# Designing a nanobody against a helical face of a DUF5082 protein

A helical surface that mixes greasy and charged side chains poses a chemical problem: a binder must cover the nonpolar patches while replacing the water it strips from the polar groups beside them. Our target, a DUF5082 domain-containing protein from Bacillota, presents such a surface. Every structure and outcome here is computed, and none is measured.

Target sequence: MTLASYYSLLRKKGEELQRVYHCEAKLLNSQAEFQAYQRFVMEPELSSNTWDGKKAEKFQQIRHEDMLESYQDMMEQQFSVVFDQLSAKANDIKEEINLIRQMIAQLEAQQAEQ

Starting nanobody: QVQLVESGGGLVQAGGSLRLSCAASGSIDSNYRMGWYRQAPGKERELVAAIDLSDGFKYYADSVKGRFTISRDNAKNTVYLQMNSLKPEDTAVYYCAALNPRNYTFYWGQGTQVTVSS

A model of the two together, with the target as the first chain:
């Protein structure tokens, strides 16, 4: 309604956007750390010299790889969902900020015409 | 692949000005948001300013509004932060960042130190 109330709302929306962008940066850092940890764990040592040991080692390696792939797929889906929600929230806040700036510009122009 | 190289940091007296540059190497498309974050010792990294390459939308933290200006030079794939009326509390390491929110690709620069003496 008033210029003062629009400036107050603009400040509030700016703080919201900053929190969303900060959350994005933290989440991206966490995703990168998670991927680096998974790569480190995925490199098992191959050292068996017996037939039973070679078969058990291969079976255990295949089982670890299958389970890790399933876990990676689940985690990437969860990261993608959260990133999509943050991106949608950021776009909504940007649209609100643009509208508030337009209202401020209109009110300031009206006052200058008086 | 994108690499970010910051420059323009240094020591300046309070009330002075600095201009930071962030040159992006590699392909930057219109989906990227570029910006500047800063981190003072013992504090969390905070967003200072950002610009969306798709529509030119600019964001500034309240603490720098009216003093800092973010801009871009599309021909050079470079984003600038003009910092005027610097205060001792602006002292921090300034990081350039680039984010493509559609595929969640995120890059940080190595940072450039800005020190504002009283």
């Amino acid at each position: 309604m008033t210029l003062a109330s629009y400036y107050s709302l603009l400040r509030k929306k700016g703080e919201e956007l900053q929190r969303v962008y900060h959350c994005e940066a933290k989440l991206l850092n966490s995703q990168a750390e998670f991927q680096a940890y998974q790569r480190f764990v995925m490199e098992p040592e191959l050292s068996s010299n017996t037939w039973d040991g070679k078969k058990a080692e291969k079976f255990q390696q295949i089982r670890h790889e299958d389970m890790l792939e399933s876990y990676q797929d689940m985690m990437e889906q969860q990261f993608s969902v959260v990133f999509d929600q943050l991106s949608a929230k950021a776009n909504d806040i940007k649209e609100e900020i643009n509208l508030i700036r337009q209202m401020i510009a209109q009110l300031e122009a009206q006052q200058a015409e008086q | 692949q994108v690499q970010l190289v910051e420059s323009g940091g240094g020591l300046v007296q309070a009330g002075g000005s600095l201009r930071l540059s962030c040159a992006a190497s590699g392909s930057i498309d219109s989906n990227y948001r570029m910006g500047w974050y800063r981190q003072a010792p013992g504090k969390e990294r905070e967003l200072v300013a950002a610009i969306d390459l798709s529509d030119g939308f600019k964001y500034y933290a309240d603490s720098v509004k009216g003093r800092f200006t973010i801009s871009r030079d599309n021909a050079k794939n470079t984003v600038y932060l003009q910092m005027n009326s610097l205060k001792p509390e602006d002292t921090a390491v300034y990081y350039c960042a680039a984010l493509n929110p559609r595929n969640y690709t995120f890059y940080w620069g190595q940072g450039t130190q800005v020190t504002v003496s009283s």

Numbering is sequential along each chain and follows no antibody scheme. In the starting model, binder F57 and Y59 of CDR2 rest against target L17 and its surroundings, while Y104 and F106 of CDR3 meet target F83 and L28, respectively. Salt bridges join binder R33 to target E24 and binder D52 to target K94. This design is our initial running best.

## Design 1: F57H+Y59P

With F57H+Y59P, the binder likely ranks far below the running best. Binder F57 had covered target L17, K94, I97 and N98, and Y59 had hydrogen-bonded to target Q18 and the G14 backbone. Histidine is more polar, and proline can distort a strand, but no reliable pose emerges to test either explanation.

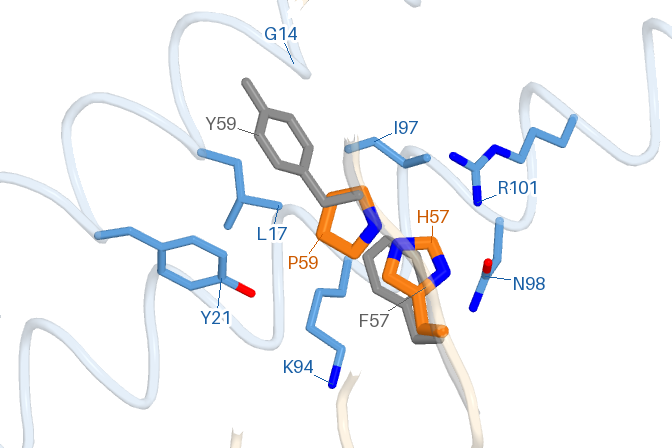
F57H+Y59P overlaid on the earlier pose near target G14, L17 and I97, with old side chains gray, new ones orange and target residues blue. Here and below, any dashes link polar atoms that lie close in one sampled model; the discussion ignores those that don't recur across predictions.

## Design 2: F57I+F106K

F57I+F106K, applied to the starting binder, yields a looser predicted binder. Both positions lose aromatic rings, and a charge replaces the side chain that lay against target L28. Poorer nonpolar packing is a reasonable guess, although the variant cannot be placed with confidence.

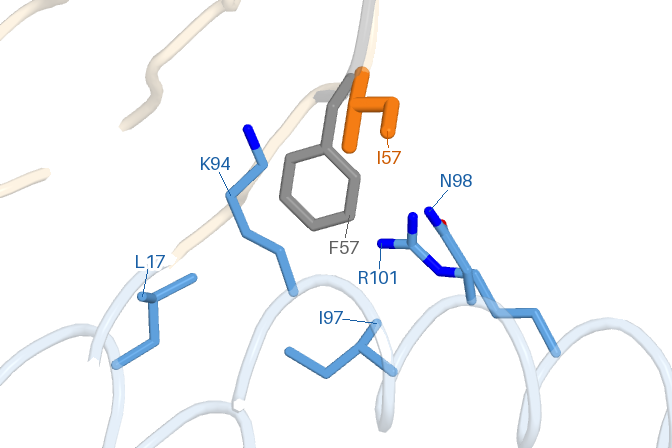
F57I overlaid on the earlier pose, beside target L17, K94 and I97.

## Design 3: F57A+Y59W

The binder carrying F57A+Y59W is predicted to bind much more weakly than the running best. Alanine could leave a gap beside target L17 and I97, while tryptophan may fit poorly where tyrosine met target G14 and Q18. The pose is uncertain, and the effects cannot be separated.

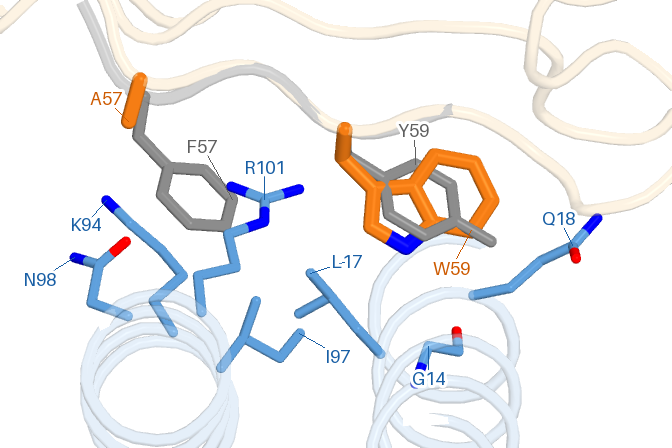
F57A+Y59W overlaid on the earlier pose, near target G14, L17, Q18 and I97.

## Design 4: D55R+Y104D

D55R+Y104D pushes predicted binding sharply downward. Binder D55 had grazed target K94, while Y104 had leaned on target F83 and hydrogen-bonded to D84. Each change could bring like charges together, though there is no dependable pose to show it. The start remains the running best.

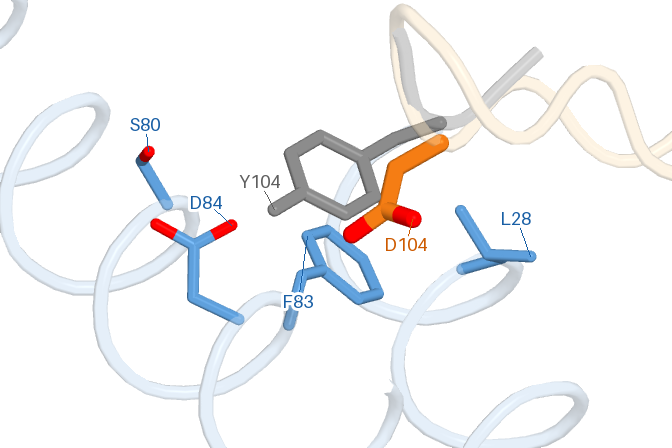
Y104D overlaid on the earlier pose, near target F83 and D84.

## Design 5: Y32F+K58I

When introduced into this binder, Y32F+K58I improves predicted binding, and both changes are carried forward. Binder position 32 has no lasting target contact before or after, and position 58 keeps its backbone hydrogen bond to target R101. Elsewhere, binder Y104 gains a hydrogen bond to the target S80 backbone. The changed residues' own contacts do not explain the gain.

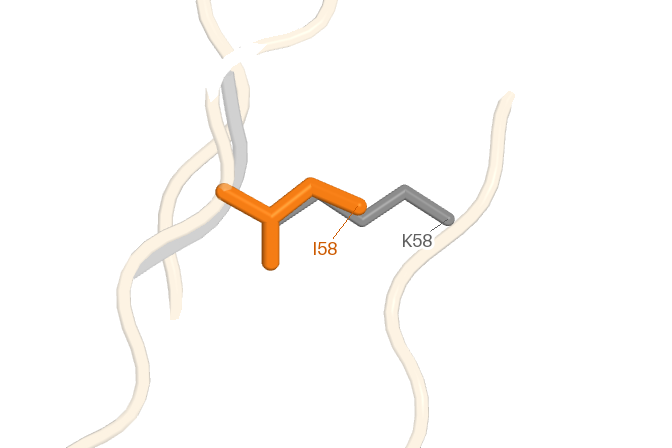
K58I, with no target residue near enough to be drawn.

## Design 6: Y104W

With Y104W, the binder likely ranks below the running best. Tryptophan lies against target F83 and S87 but gives up tyrosine's hydrogen bonds to target D84 and the S80 backbone. Binder L47 also loses its backbone hydrogen bond to target Q18. In this setting, the larger ring apparently fails to repay those losses.

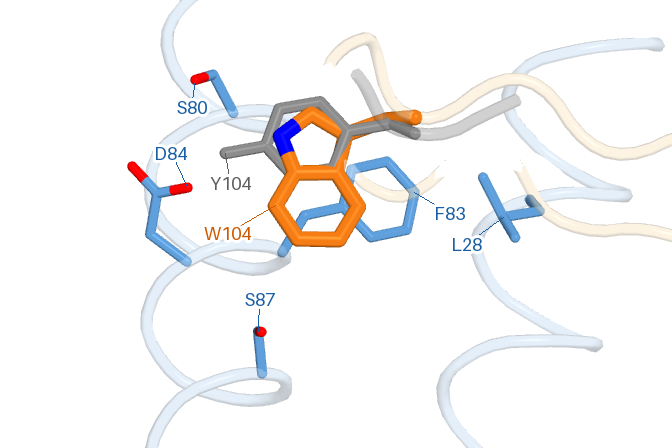
Y104W among target S80, F83, D84 and S87.

## Design 7: D52Y+F57L

Applying D52Y+F57L yields a far looser binder in the prediction. Tyrosine cannot replace binder D52's salt bridge to target K94, and leucine lacks the flat face that F57 offered target L17 and I97. Either loss could matter, but no trustworthy pose is available.

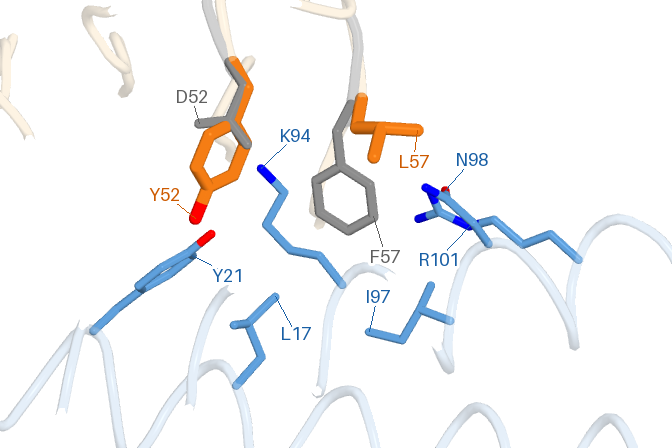
D52Y+F57L overlaid on the earlier pose, near target L17, Y21, K94 and I97.

## Design 8: F106Q

Evaluated with F106Q, the binder is expected to bind more strongly than the running best, and replaces it. Glutamine still touches target L28, while binder L99 now reaches L28 and binder P101 settles against target E24 and L28. Some contacts disappear, including hydrogen bonds from binder Y104 to target D84 and from binder L47 to target Q18. The slimmer side chain may let CDR3 sit closer.

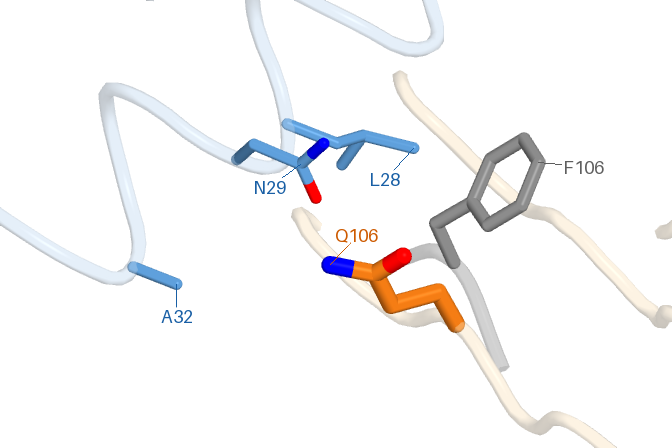
F106Q beside target L28, N29 and A32.

## Design 9: I58T+Y104W

I58T+Y104W drives computed binding far downward, and the pose shifts. Binder position 58 loses its backbone hydrogen bond to target R101. Tryptophan keeps target F83 but exchanges Q31, F79 and S80 for E24 and S87, while binder P101 comes away from target E24, L28 and F83. This pair alone cannot show which change is responsible.

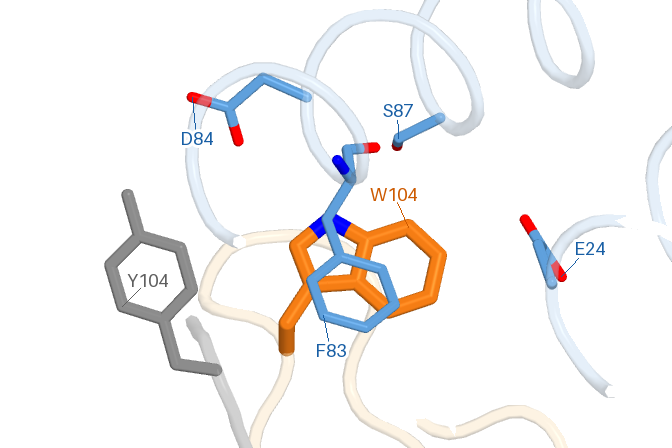
Y104W near target E24, F83 and S87, with the old binder overlaid on the new pose.

## Design 10: I58R+Q106F

Introducing I58R+Q106F impairs modelled binding. Arginine preserves the backbone hydrogen bond to target R101, and the restored phenylalanine covers target A25 and L28. However, binder P101 leaves target E24 and L28, and binder Y104 leaves target Q31. This fits the idea that a ring at 106 hinders neighboring packing, although arginine may contribute.

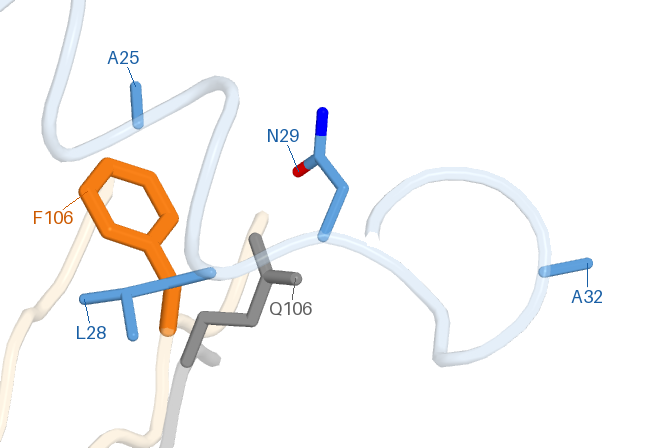
Q106F beside target A25, L28, N29 and A32.

## Design 11: L99F+Y104Q

With L99F+Y104Q, the binder likely falls well below the running best. Binder F99 reaches target E24, L28 and F83, exactly the residues that binder P101 loses, which suggests displacement. Q104 retains only target F83 from tyrosine's contacts. New framework interactions, including a salt bridge from binder E44 to target K26, apparently cannot compensate.

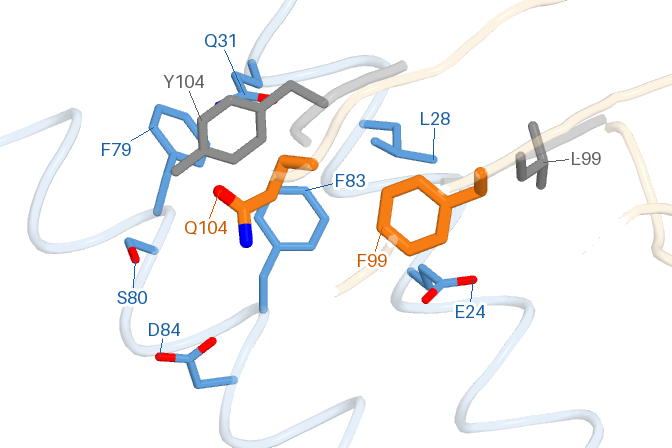
L99F+Y104Q among target E24, L28, Q31, F79 and F83.

## Design 12: I58T

I58T, applied alone, yields a much looser predicted binder. The backbone hydrogen bond to target R101 dwindles to a glancing contact, and binder P101 again loses its packing, although binder Q106 gains a hydrogen bond to target Q31. Lysine, isoleucine and arginine have all supported that backbone bond, so threonine may alter how CDR2 sits. I58T could therefore account for much of design 9's decline.

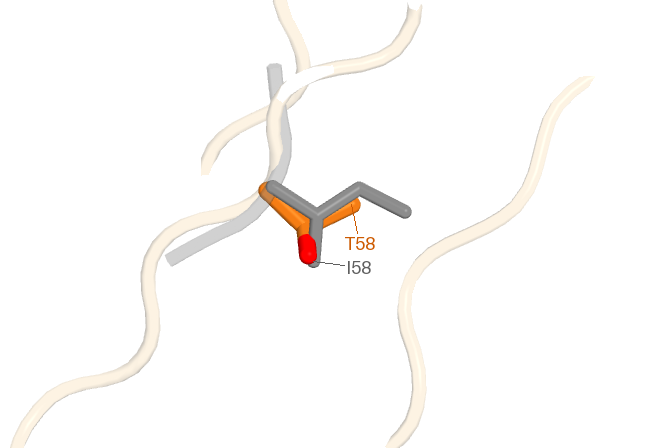
I58T, with no target residue within drawing distance.

## Design 13: D52Q

The D52Q binder is predicted to bind more weakly than the running best, which is still design 8. Aspartate had formed a salt bridge with target K94, whereas glutamine only brushes it. Since glutamine is polar but neutral, this isolated change suggests that the negative charge matters.

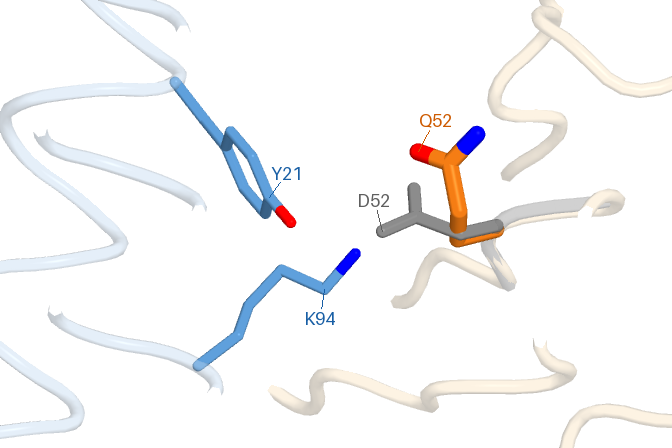
D52Q beside target Y21 and K94.

## Design 14: P101L+Y104W

P101L+Y104W pushes predicted binding upward, giving a new running best. Leucine makes none of proline's steady contacts, and the pose shifts. Binder W104 rests on target F83 and S87 and hydrogen-bonds to D84, a bond missing from designs 6 and 9. New hydrogen bonds link binder R33 to target Y21, and binder Y59 and the D62 backbone to target Q18.

Replacing proline may free the loop to seat tryptophan, but no design isolates P101L. Notice that binder I58 loses its bond to target R101, so that bond alone is unlikely to explain the I58T result.

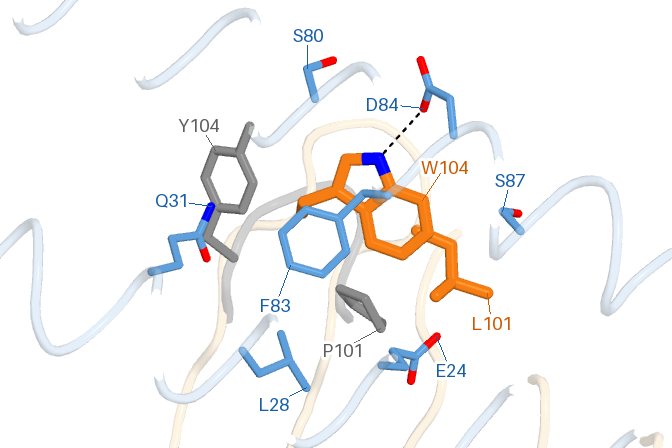
P101L+Y104W among target E24, L28, F83, D84 and S87.

## Design 15: L99W+W104E

When introduced together, L99W+W104E severely impairs predicted binding. Binder W99 still meets target L28, while E104 touches target S80 and F83 without bonding to D84. The pose moves, breaking hydrogen bonds to target Y21 and Q18. As in design 4, an acid at 104 may be repelled by target D84, though bulk at 99 could also hurt.

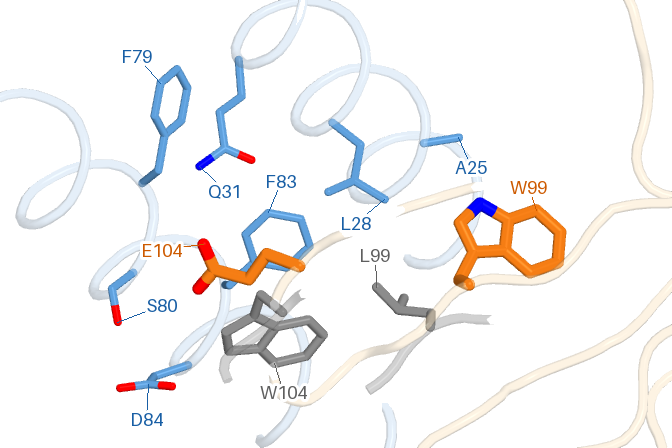
L99W+W104E near target L28, S80, F83 and D84.

## Design 16: Y59F+L99W

With Y59F+L99W, the binder likely ranks far beneath the running best. Lacking the hydroxyl, binder F59 loses the hydrogen bond to target Q18 and the packing against L17 and Q18, keeping only Y21. Binder W99 stays on target L28, but Q106 loses its hydrogen bond to that residue's backbone. The hydroxyl may position the ring, although L99W again clouds the interpretation.

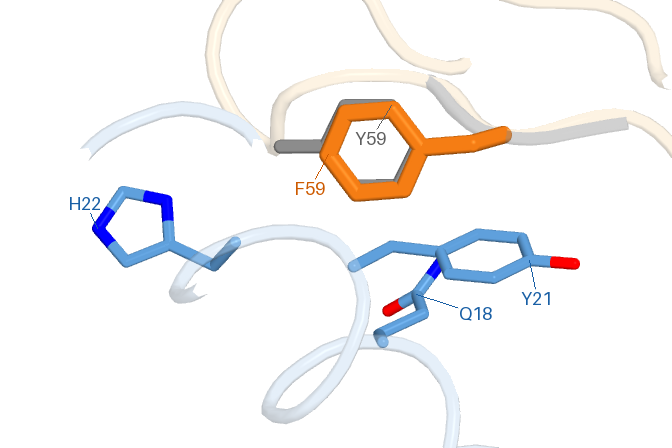
Y59F near target Q18, Y21 and H22, with the old binder overlaid on the new pose.

## Design 17: D52L+F57E

D52L+F57E, applied to the running best, yields a far looser modelled binder. The salt bridge to target K94 passes from binder position 52 to E57, which also hydrogen-bonds to target Y21. However, position 57 no longer covers target L17 and I97, and binder Y59 leaves L17 too. A relocated charge pair seems a poor substitute for the original arrangement of acid and ring.

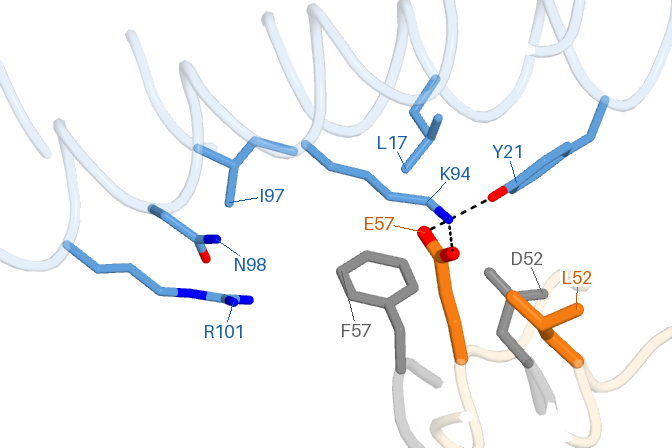
D52L+F57E among target L17, Y21, K94 and I97.

## The overall best: Y32F+K58I+P101L+Y104W+F106Q

Design 14 is the overall best. It is predicted to bind far better than the start, and its interface is modelled with confidence.

Final sequence: QVQLVESGGGLVQAGGSLRLSCAASGSIDSNFRMGWYRQAPGKERELVAAIDLSDGFIYYADSVKGRFTISRDNAKNTVYLQMNSLKPEDTAVYYCAALNLRNWTQYWGQGTQVTVSS

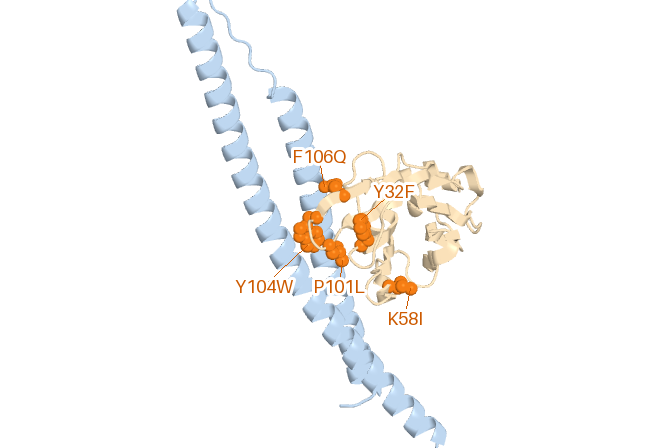
The final complex, with the target pale blue, the binder pale orange and side chains that differ from the start as orange spheres.

## What this target wants from a binder

In CDR2, the predictions favor phenylalanine at 57 over target L17, K94 and I97, tyrosine at 59 bonding to target Q18, and aspartate at 52 pairing with target K94. Only the aspartate is tested alone, so the case for the rings rests on paired changes. Isoleucine is preferred to threonine at 58, probably for indirect reasons. Binder R33, E44 and D55 form further modelled salt bridges with target E24, K26 and K94, respectively.

In CDR3, the predictions favor leucine at 99 and glutamine at 106 around target L28, with an aromatic hydrogen-bond donor at 104 against target F83. Tyrosine serves alongside binder P101, whereas tryptophan is favored only in the design that also carries P101L.

The predictions argue against threonine at 58 and against removing the charge at 52. With less certainty, since these changes come in pairs, they also discourage removing the ring at 57, replacing tyrosine at 59, putting a bulky aromatic at 99, and placing an acid or glutamine at 104.